The binder covers a patch of helices and loops on a phosphoribosyltransferase from Pseudomonas, where aromatic and aliphatic side chains lie among charged ones. Every structure and binding outcome here is computed, and none is measured.

The target sequence is: MNAFDDRRHAGKALAEALRERPMHEPLLLALPRGGVPVAYEISLALQYPLELMLVRKIGAPGHEEYAVGAVVEGDPPRWVKDEDLLRQLRLAPDWFERRLAEQLREIERRRARYGGQQPLASRRGRDLILVDDGLATGNSVRAALQALREDDPRRIILAVPVGPPATVEKLRPLVDELVCLLTPEDFHSVGHYYRDFHQLDDQEVVDLLRPSRTPSGA

The starting binder, 89 residues long, is: MSKKKKKKKIAKKILKAIVKAQKKAFKIINIIEEIIKKLKKLSESGLLSKEEEEKVFDIRAKLIIAAMKVMGIRETLFKIDDEVYRLMK

Predicted starting complex, target first:
Amino acid sequence: MNAFDDRRHAGKALAEALRERPMHEPLLLALPRGGVPVAYEISLALQYPLELMLVRKIGAPGHEEYAVGAVVEGDPPRWVKDEDLLRQLRLAPDWFERRLAEQLREIERRRARYGGQQPLASRRGRDLILVDDGLATGNSVRAALQALREDDPRRIILAVPVGPPATVEKLRPLVDELVCLLTPEDFHSVGHYYRDFHQLDDQEVVDLLRPSRTPSGA
Amino acid sequence: MSKKKKKKKIAKKILKAIVKAQKKAFKIINIIEEIIKKLKKLSESGLLSKEEEEKVFDIRAKLIIAAMKVMGIRETLFKIDDEVYRLMK
Repeated sequence: MNAFDDRRHAGKALAEALRERPMHEPLLLALPRGGVPVAYEISLALQYPLELMLVRKIGAPGHEEYAVGAVVEGDPPRWVKDEDLLRQLRLAPDWFERRLAEQLREIERRRARYGGQQPLASRRGRDLILVDDGLATGNSVRAALQALREDDPRRIILAVPVGPPATVEKLRPLVDELVCLLTPEDFHSVGHYYRDFHQLDDQEVVDLLRPSRTPSGA
Repeated sequence: MSKKKKKKKIAKKILKAIVKAQKKAFKIINIIEEIIKKLKKLSESGLLSKEEEEKVFDIRAKLIIAAMKVMGIRETLFKIDDEVYRLMK
């Protein structure tokens, strides 16, 4: 198989790859927006609870793509900072605190757009399955994985349909398991591996996350 | 050959070149990271004066900034790849 029909097809394929793995209190964590249809199909097939997980990178000044830290939505929110990198960039002690506060406000703003009313599930001691529709640089996924360790889960599993072999190998030490269905040597963009890769809007995400459609993470 | 088929042939060549550039950018990032790692080991070796340690710290900072720039190029190349692909779809 050189391509998926759409994100939901890829999710069904990931569900089959995950089906035989023993899990302890699994929780699917979907990265918006593309990870949501993928994780939705996994949730339906395996009856694992599903949550949207908002994550924000805290980027270096002038180089936003390069993380000096990350914050993950939660109760409480979790965050990490790269102390060595902050010192090497000679950033003021309160710089990170201001950026963290900014990203927490943005998380609240984005959560309001998706409408969830339910409290977020505890992640402590659970097998967390982080889901996206594919990897390119892996920078946002790396940031999310590092921050998730602060919740003290039992295991972190990364499940994605497609990604470059080099990115997969750089991420593998950060997880307990990594499931990636396609690792094309000449990786292009994620959209190359989907026949339908339309840009999802917030309403599509909301529709898939309605409480009556998927098990909630409690 | 139709205009649509000619465009797809040209686009495939462009996409192949972009993939080559993405792979080279990733290689440069890995090399820079190895240099930073070696300089950190040198700093921790006990072989340097305090003045030399400060200079090595500044050199590592410059290398981190260089890696950041190459990472930005790589992200841009992935976006361009997607845009070229969508143009031809």

Two binder helices form the interface. The first reaches the target's Lys170 and Asp186, while the second runs from the target's Arg90, past Tyr66, to His188 and His192. Replacements are always in the binder.

Round 1 puts leucine in place of Gln22, arginine in place of Lys40 and leucine in place of Asp81. The binder is predicted to bind far less avidly, and no reliable pose emerges. Leucine cannot make Asp81's hydrogen bonds to the target's His188, His192 and Ser189 backbone. That is a plausible cause, though the other replacements may contribute.

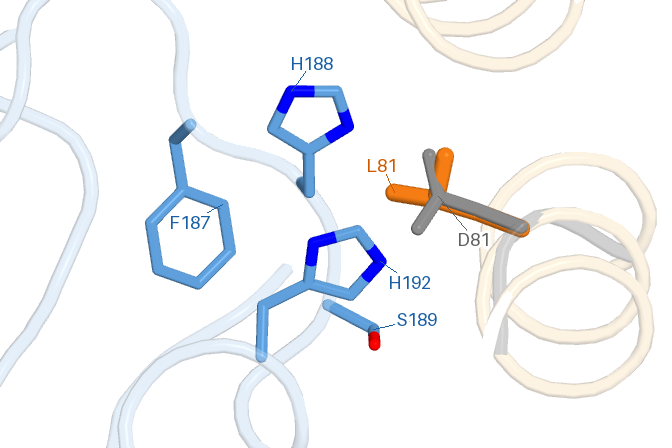
Leucine in place of Asp81, laid onto the earlier pose by target Phe187, His188, Ser189 and His192, with the old side chain gray, the new orange and the target blue. Each close-up shows one of several predicted models, with close polar atoms joined by dashes; only those that persist from model to model count as bonds in the text.

Round 2 tries valine in place of Phe57, glutamate in place of Asp82 and glutamine in place of Tyr85. The computed outcome is negative for binding, again without a dependable pose. Phe57 rests against the target's Arg87, Gln88 and Arg90, and Tyr85 against His192, so losing both rings may matter. Asp82's hydrogen bond to target Ser189 is also at stake.

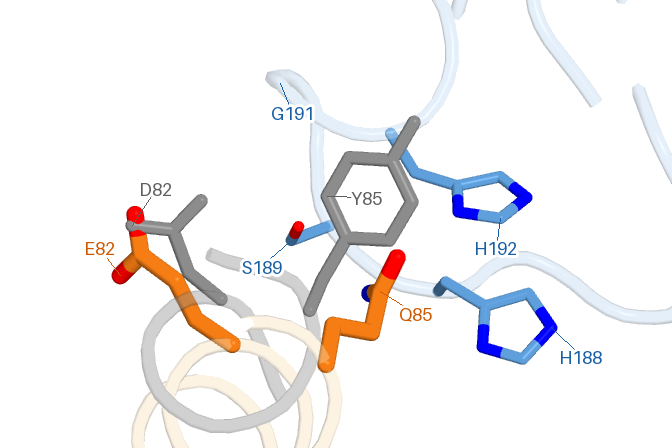
Glutamine in place of Tyr85 and glutamate in place of Asp82, near target His188, Ser189, Gly191 and His192.

In round 3, with lysine in place of Leu15 and tryptophan in place of Met68, the modelled interface binds worse and its geometry is uncertain. Flexible Met68 fits among the target's Ala60, His63, Tyr66 and Leu89, where a rigid indole may not. Lysine also brings charge to where Leu15 meets target His192.

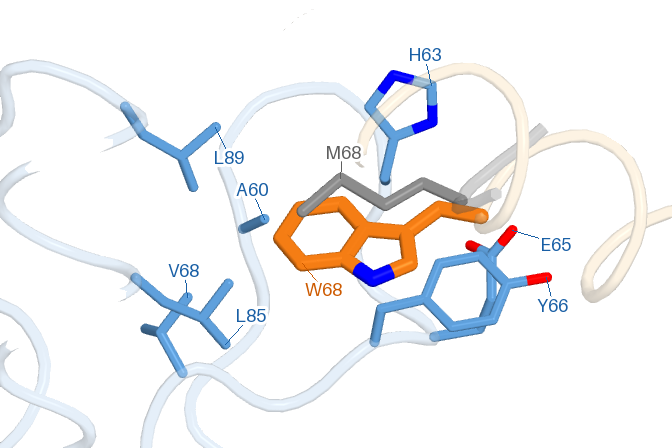
Tryptophan in place of Met68, among target Ala60, His63, Tyr66 and Leu89.

Round 4 places phenylalanine at both Leu15 and Gln22, with isoleucine in place of Asp82. The complex is expected to be less stable. Isoleucine cannot hydrogen-bond to target Ser189, and the rings might crowd His188 and His192, but there is no trustworthy pose to check.

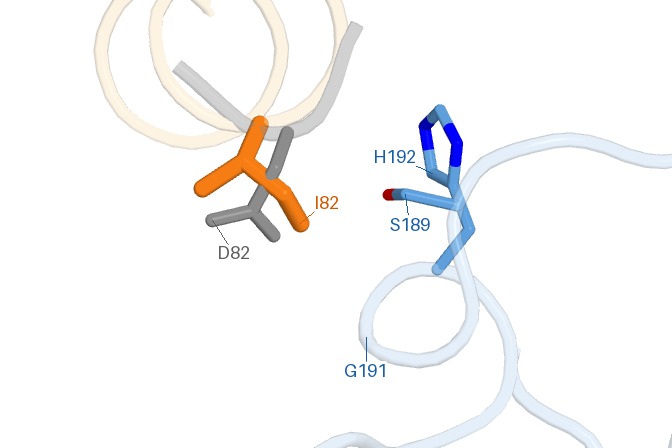
Isoleucine in place of Asp82, near target Ser189, Gly191 and His192.

Round 5 brings glutamine in place of Lys16, leucine in place of Ile64 and tyrosine in place of Asp81. The set is predicted to disfavor binding, and the binder's placement is unresolved. Asp81's carboxylate is gone again, and leucine may fit the target's Tyr66, Leu85 and Gln88 less well than isoleucine. Lys16 only grazes the target.

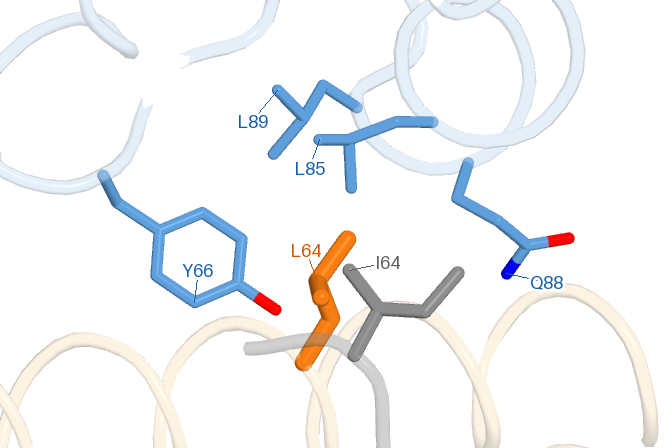
Leucine in place of Ile64, near target Tyr66, Leu85, Gln88 and Leu89.

In round 6, with asparagine in place of Ala61 and tyrosine in place of Ile65, the binder is predicted to bind more avidly. Ile65 only brushes the target's His63 and Leu89, whereas tyrosine lies against Leu89, probably burying more nonpolar surface. Asn61 lightly touches target Gln88 and Leu89. Although binder Leu15 and Lys89 lose contacts, this becomes the best design so far.

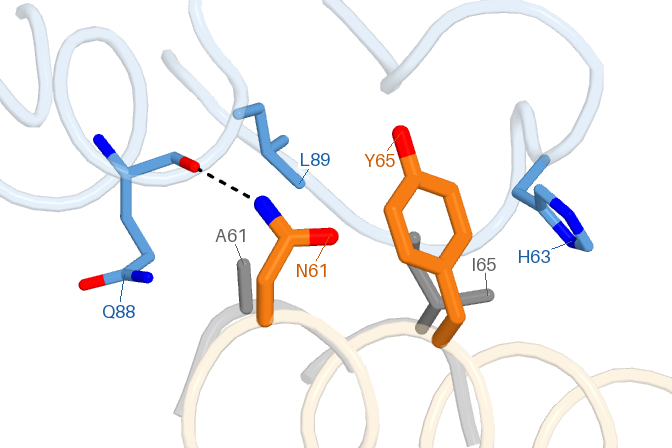
Tyrosine in place of Ile65 and asparagine in place of Ala61, by target His63, Gln88 and Leu89.

Round 7 puts glutamine in place of Arg74 and lysine in place of Glu75. The computed outcome is strongly positive for binding. Glu75 sits near the target's Glu65, like charge against like, and lysine turns that repulsion into a salt bridge. Gln74 also settles against target Thr137, which arginine was scarcely touching. The charge reversal is the likelier cause, though it is not tested alone. Both replacements are kept.

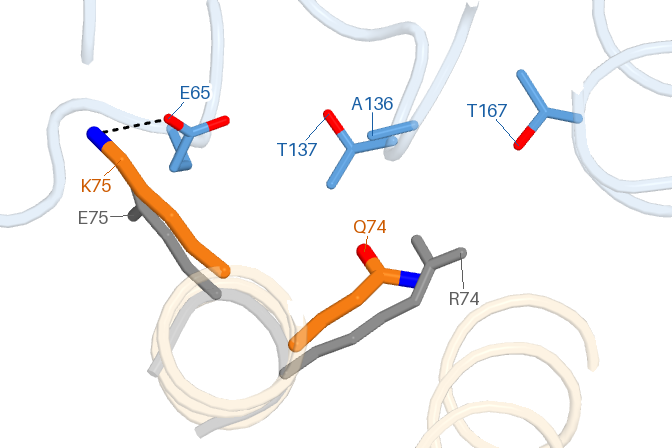
Lysine in place of Glu75 and glutamine in place of Arg74, by target Glu65, Ala136, Thr137 and Thr167.

In round 8, with glutamate in place of Phe57, phenylalanine in place of Ile64 and threonine in place of Tyr85, the modelled interface binds worse. Glu57 hydrogen-bonds to the target's Gln88 but brings negative charge near Asp84. Phe64 loses target Tyr66, and Thr85 hardly reaches His192. Any of these could contribute.

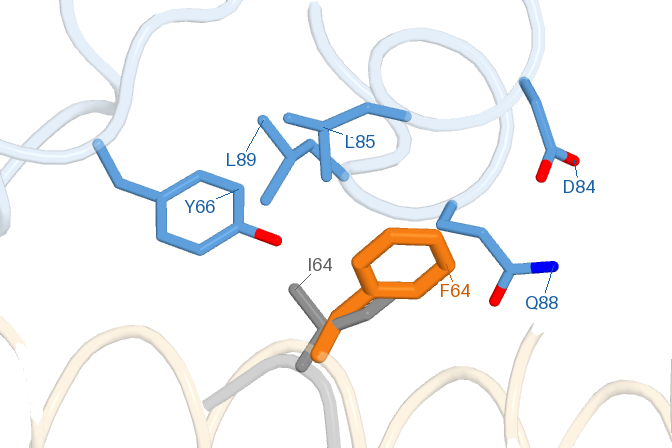
Phenylalanine in place of Ile64, near target Tyr66, Leu85 and Gln88.

Round 9 tries arginine in place of Asn61, phenylalanine in place of Ala67 and histidine in place of Lys75. The complex is expected to be about as stable as before. Arg61 retains a hydrogen bond to the target's Gln88 backbone and adds packing, but approaches the like-charged Arg90. Phe67 leans on target Tyr66, while His75 trades the Glu65 salt bridge for a hydrogen bond. Gains and losses may cancel, and none of these replacements is kept.

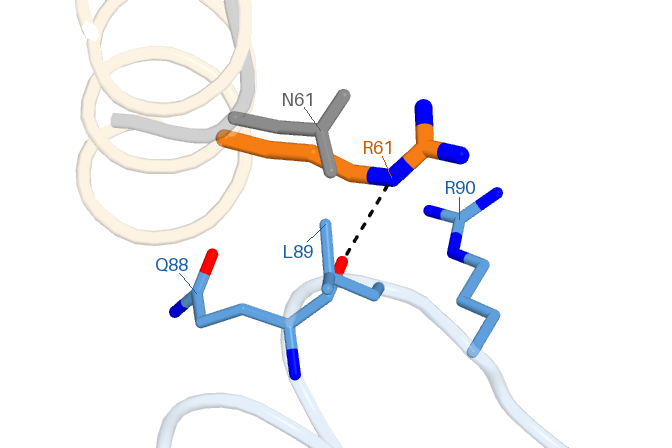
Arginine in place of Asn61, by target Gln88, Leu89 and Arg90.

Round 10 brings glutamate in place of Arg60, leucine in place of Ile64 and valine in place of Met68. Together they are predicted to disfavor binding strongly. Glu60 loses arginine's salt bridge to the target's Asp84 and its hold on Gln88. Leu64 keeps only target Leu85, and the short Val68 only Tyr66. The loss probably reflects this general thinning of the interface.

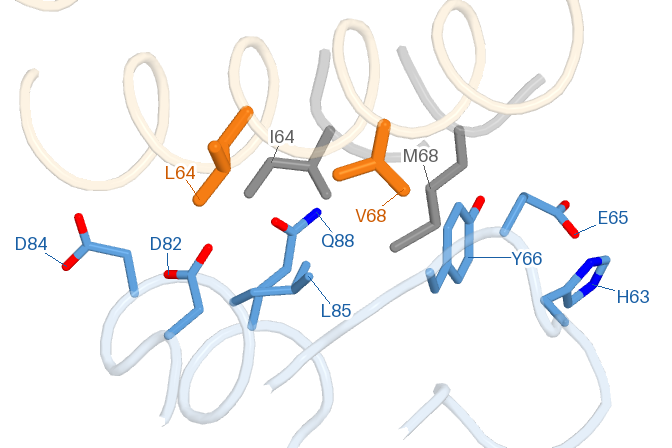
Valine in place of Met68 and leucine in place of Ile64, near target His63, Tyr66, Leu85 and Gln88.

In round 11, with tyrosine in place of Phe57 and isoleucine in place of Asp81, the binder is predicted to bind far less avidly. Tyr57 gains hydrogen bonds around the target's Arg87, Gln88 and Arg90. Ile81, however, touches target His188 without bonding to it or to Ser189, and binder Phe78 slips off His188. Suspicion falls on the missing aspartate.

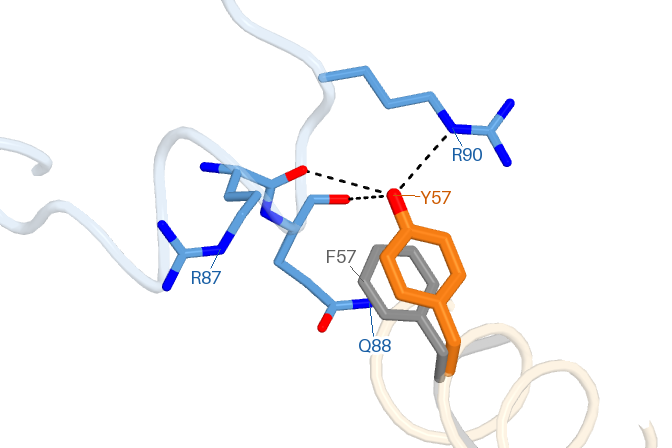
Tyrosine in place of Phe57, by target Arg87, Gln88 and Arg90.

Round 12 puts tryptophan in place of Phe57, valine in place of Ile64 and serine in place of Asp81. The computed outcome is strongly negative for binding. Trp57 exchanges target Arg90 for Arg87, and Val64 falls short of Gln88. Ser81 bonds only to the target's His188 backbone, and Phe78 again leaves that residue. Polarity alone seems insufficient at position 81.

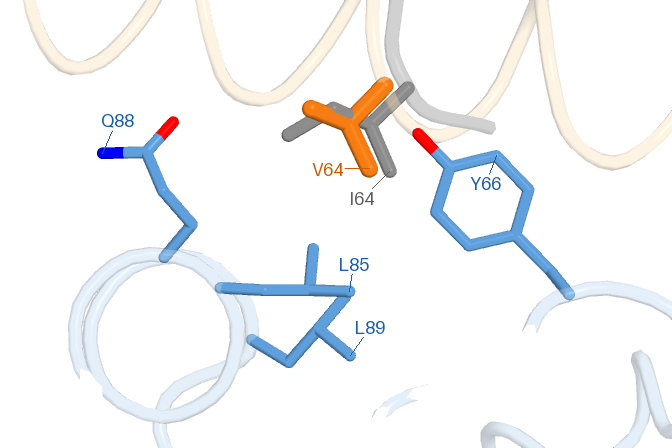
Valine in place of Ile64, near target Tyr66, Leu85, Gln88 and Leu89.

In round 13, with methionine in place of Ile35, asparagine in place of Ala67 and glutamate in place of Asp82, the modelled interface binds better, and all three are kept. The contacts do not explain why: position 35 stays clear of the target, while 67 and 82 still only skim its Tyr66 and Ser189. Glu82's presence here suggests that round 2 suffered from its other replacements.

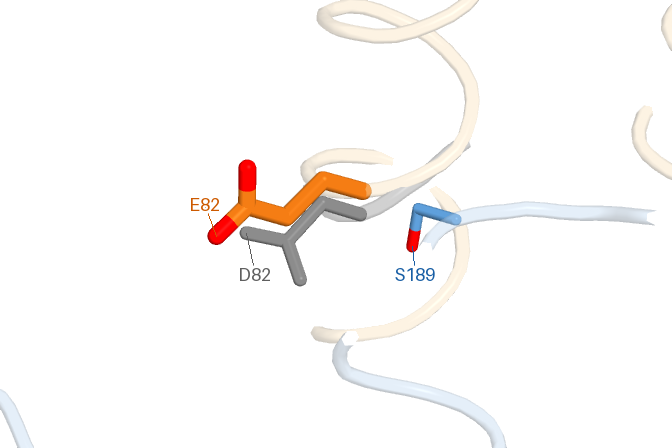
Glutamate in place of Asp82, beside target Ser189.

In round 14, with isoleucine in place of Lys24 and valine in place of Ile80, the complex is expected to be about as stable as before. Neither position makes lasting contact with the target, before or after, and the best design so far stands.

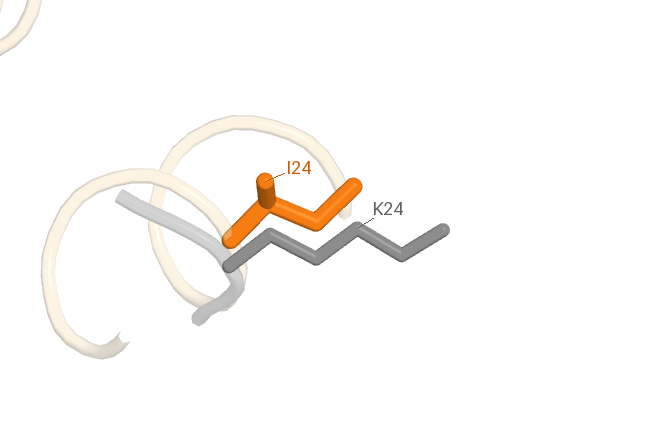
Isoleucine in place of Lys24, with no target residue near enough to draw.

Round 15 tries glutamine in place of Lys37 and glycine in place of Glu53. The pair is predicted to be roughly binding-neutral and is not kept. Neither position engages the target. Binder Asp58 loses its salt bridge to target Arg90, apparently at little cost.

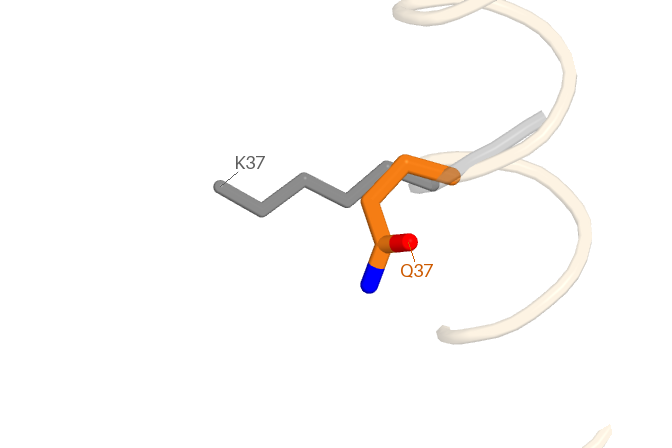
Glutamine in place of Lys37, with no target residue near enough to draw.

The best design overall comes from round 13 and carries Met35, Asn61, Tyr65, Asn67, Gln74, Lys75 and Glu82. Its interface is confidently modelled, and it is predicted to bind far better than the start.

Its sequence is: MSKKKKKKKIAKKILKAIVKAQKKAFKIINIIEEMIKKLKKLSESGLLSKEEEEKVFDIRNKLIYANMKVMGIQKTLFKIDEEVYRLMK

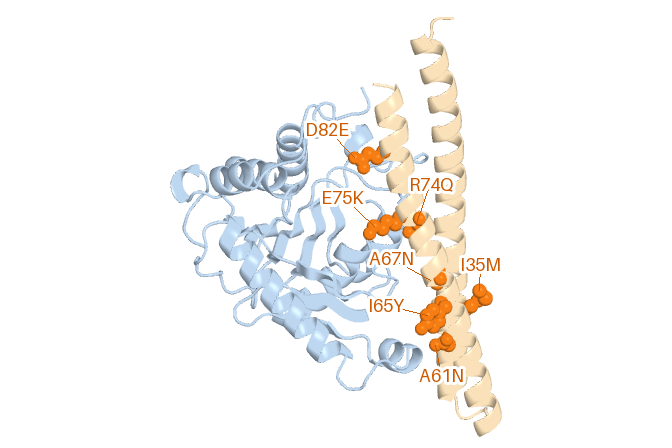
The final complex, with the target pale blue, the binder pale orange and the changed side chains as orange spheres.

The predictions favor a second helix that combines close packing with matched charges. Binder Phe57, Ile64, Tyr65 and Met68 cover the target from Arg90 and Leu89 across to Tyr66, while Phe78 and Tyr85 rest on His188 and His192. Position 75 appears to want a positive charge or hydrogen-bond donor facing target Glu65, position 74 suits glutamine against Thr137, and position 60 suits arginine facing Asp84. On the first helix, binder Lys23 and Glu33 pair with the target's Asp186 and Lys170.

The predictions also favor keeping aspartate at 81, bonded to the target's histidines and Ser189 backbone. Every variant that replaces it, or Phe57, Ile64, Met68 or Tyr85, fares worse, although always alongside other replacements. The changes to avoid are those that strip these hydrogen bonds, reshape the snugly fitted side chains at 64 and 68, or set an acid against the target's Glu65 or Asp84.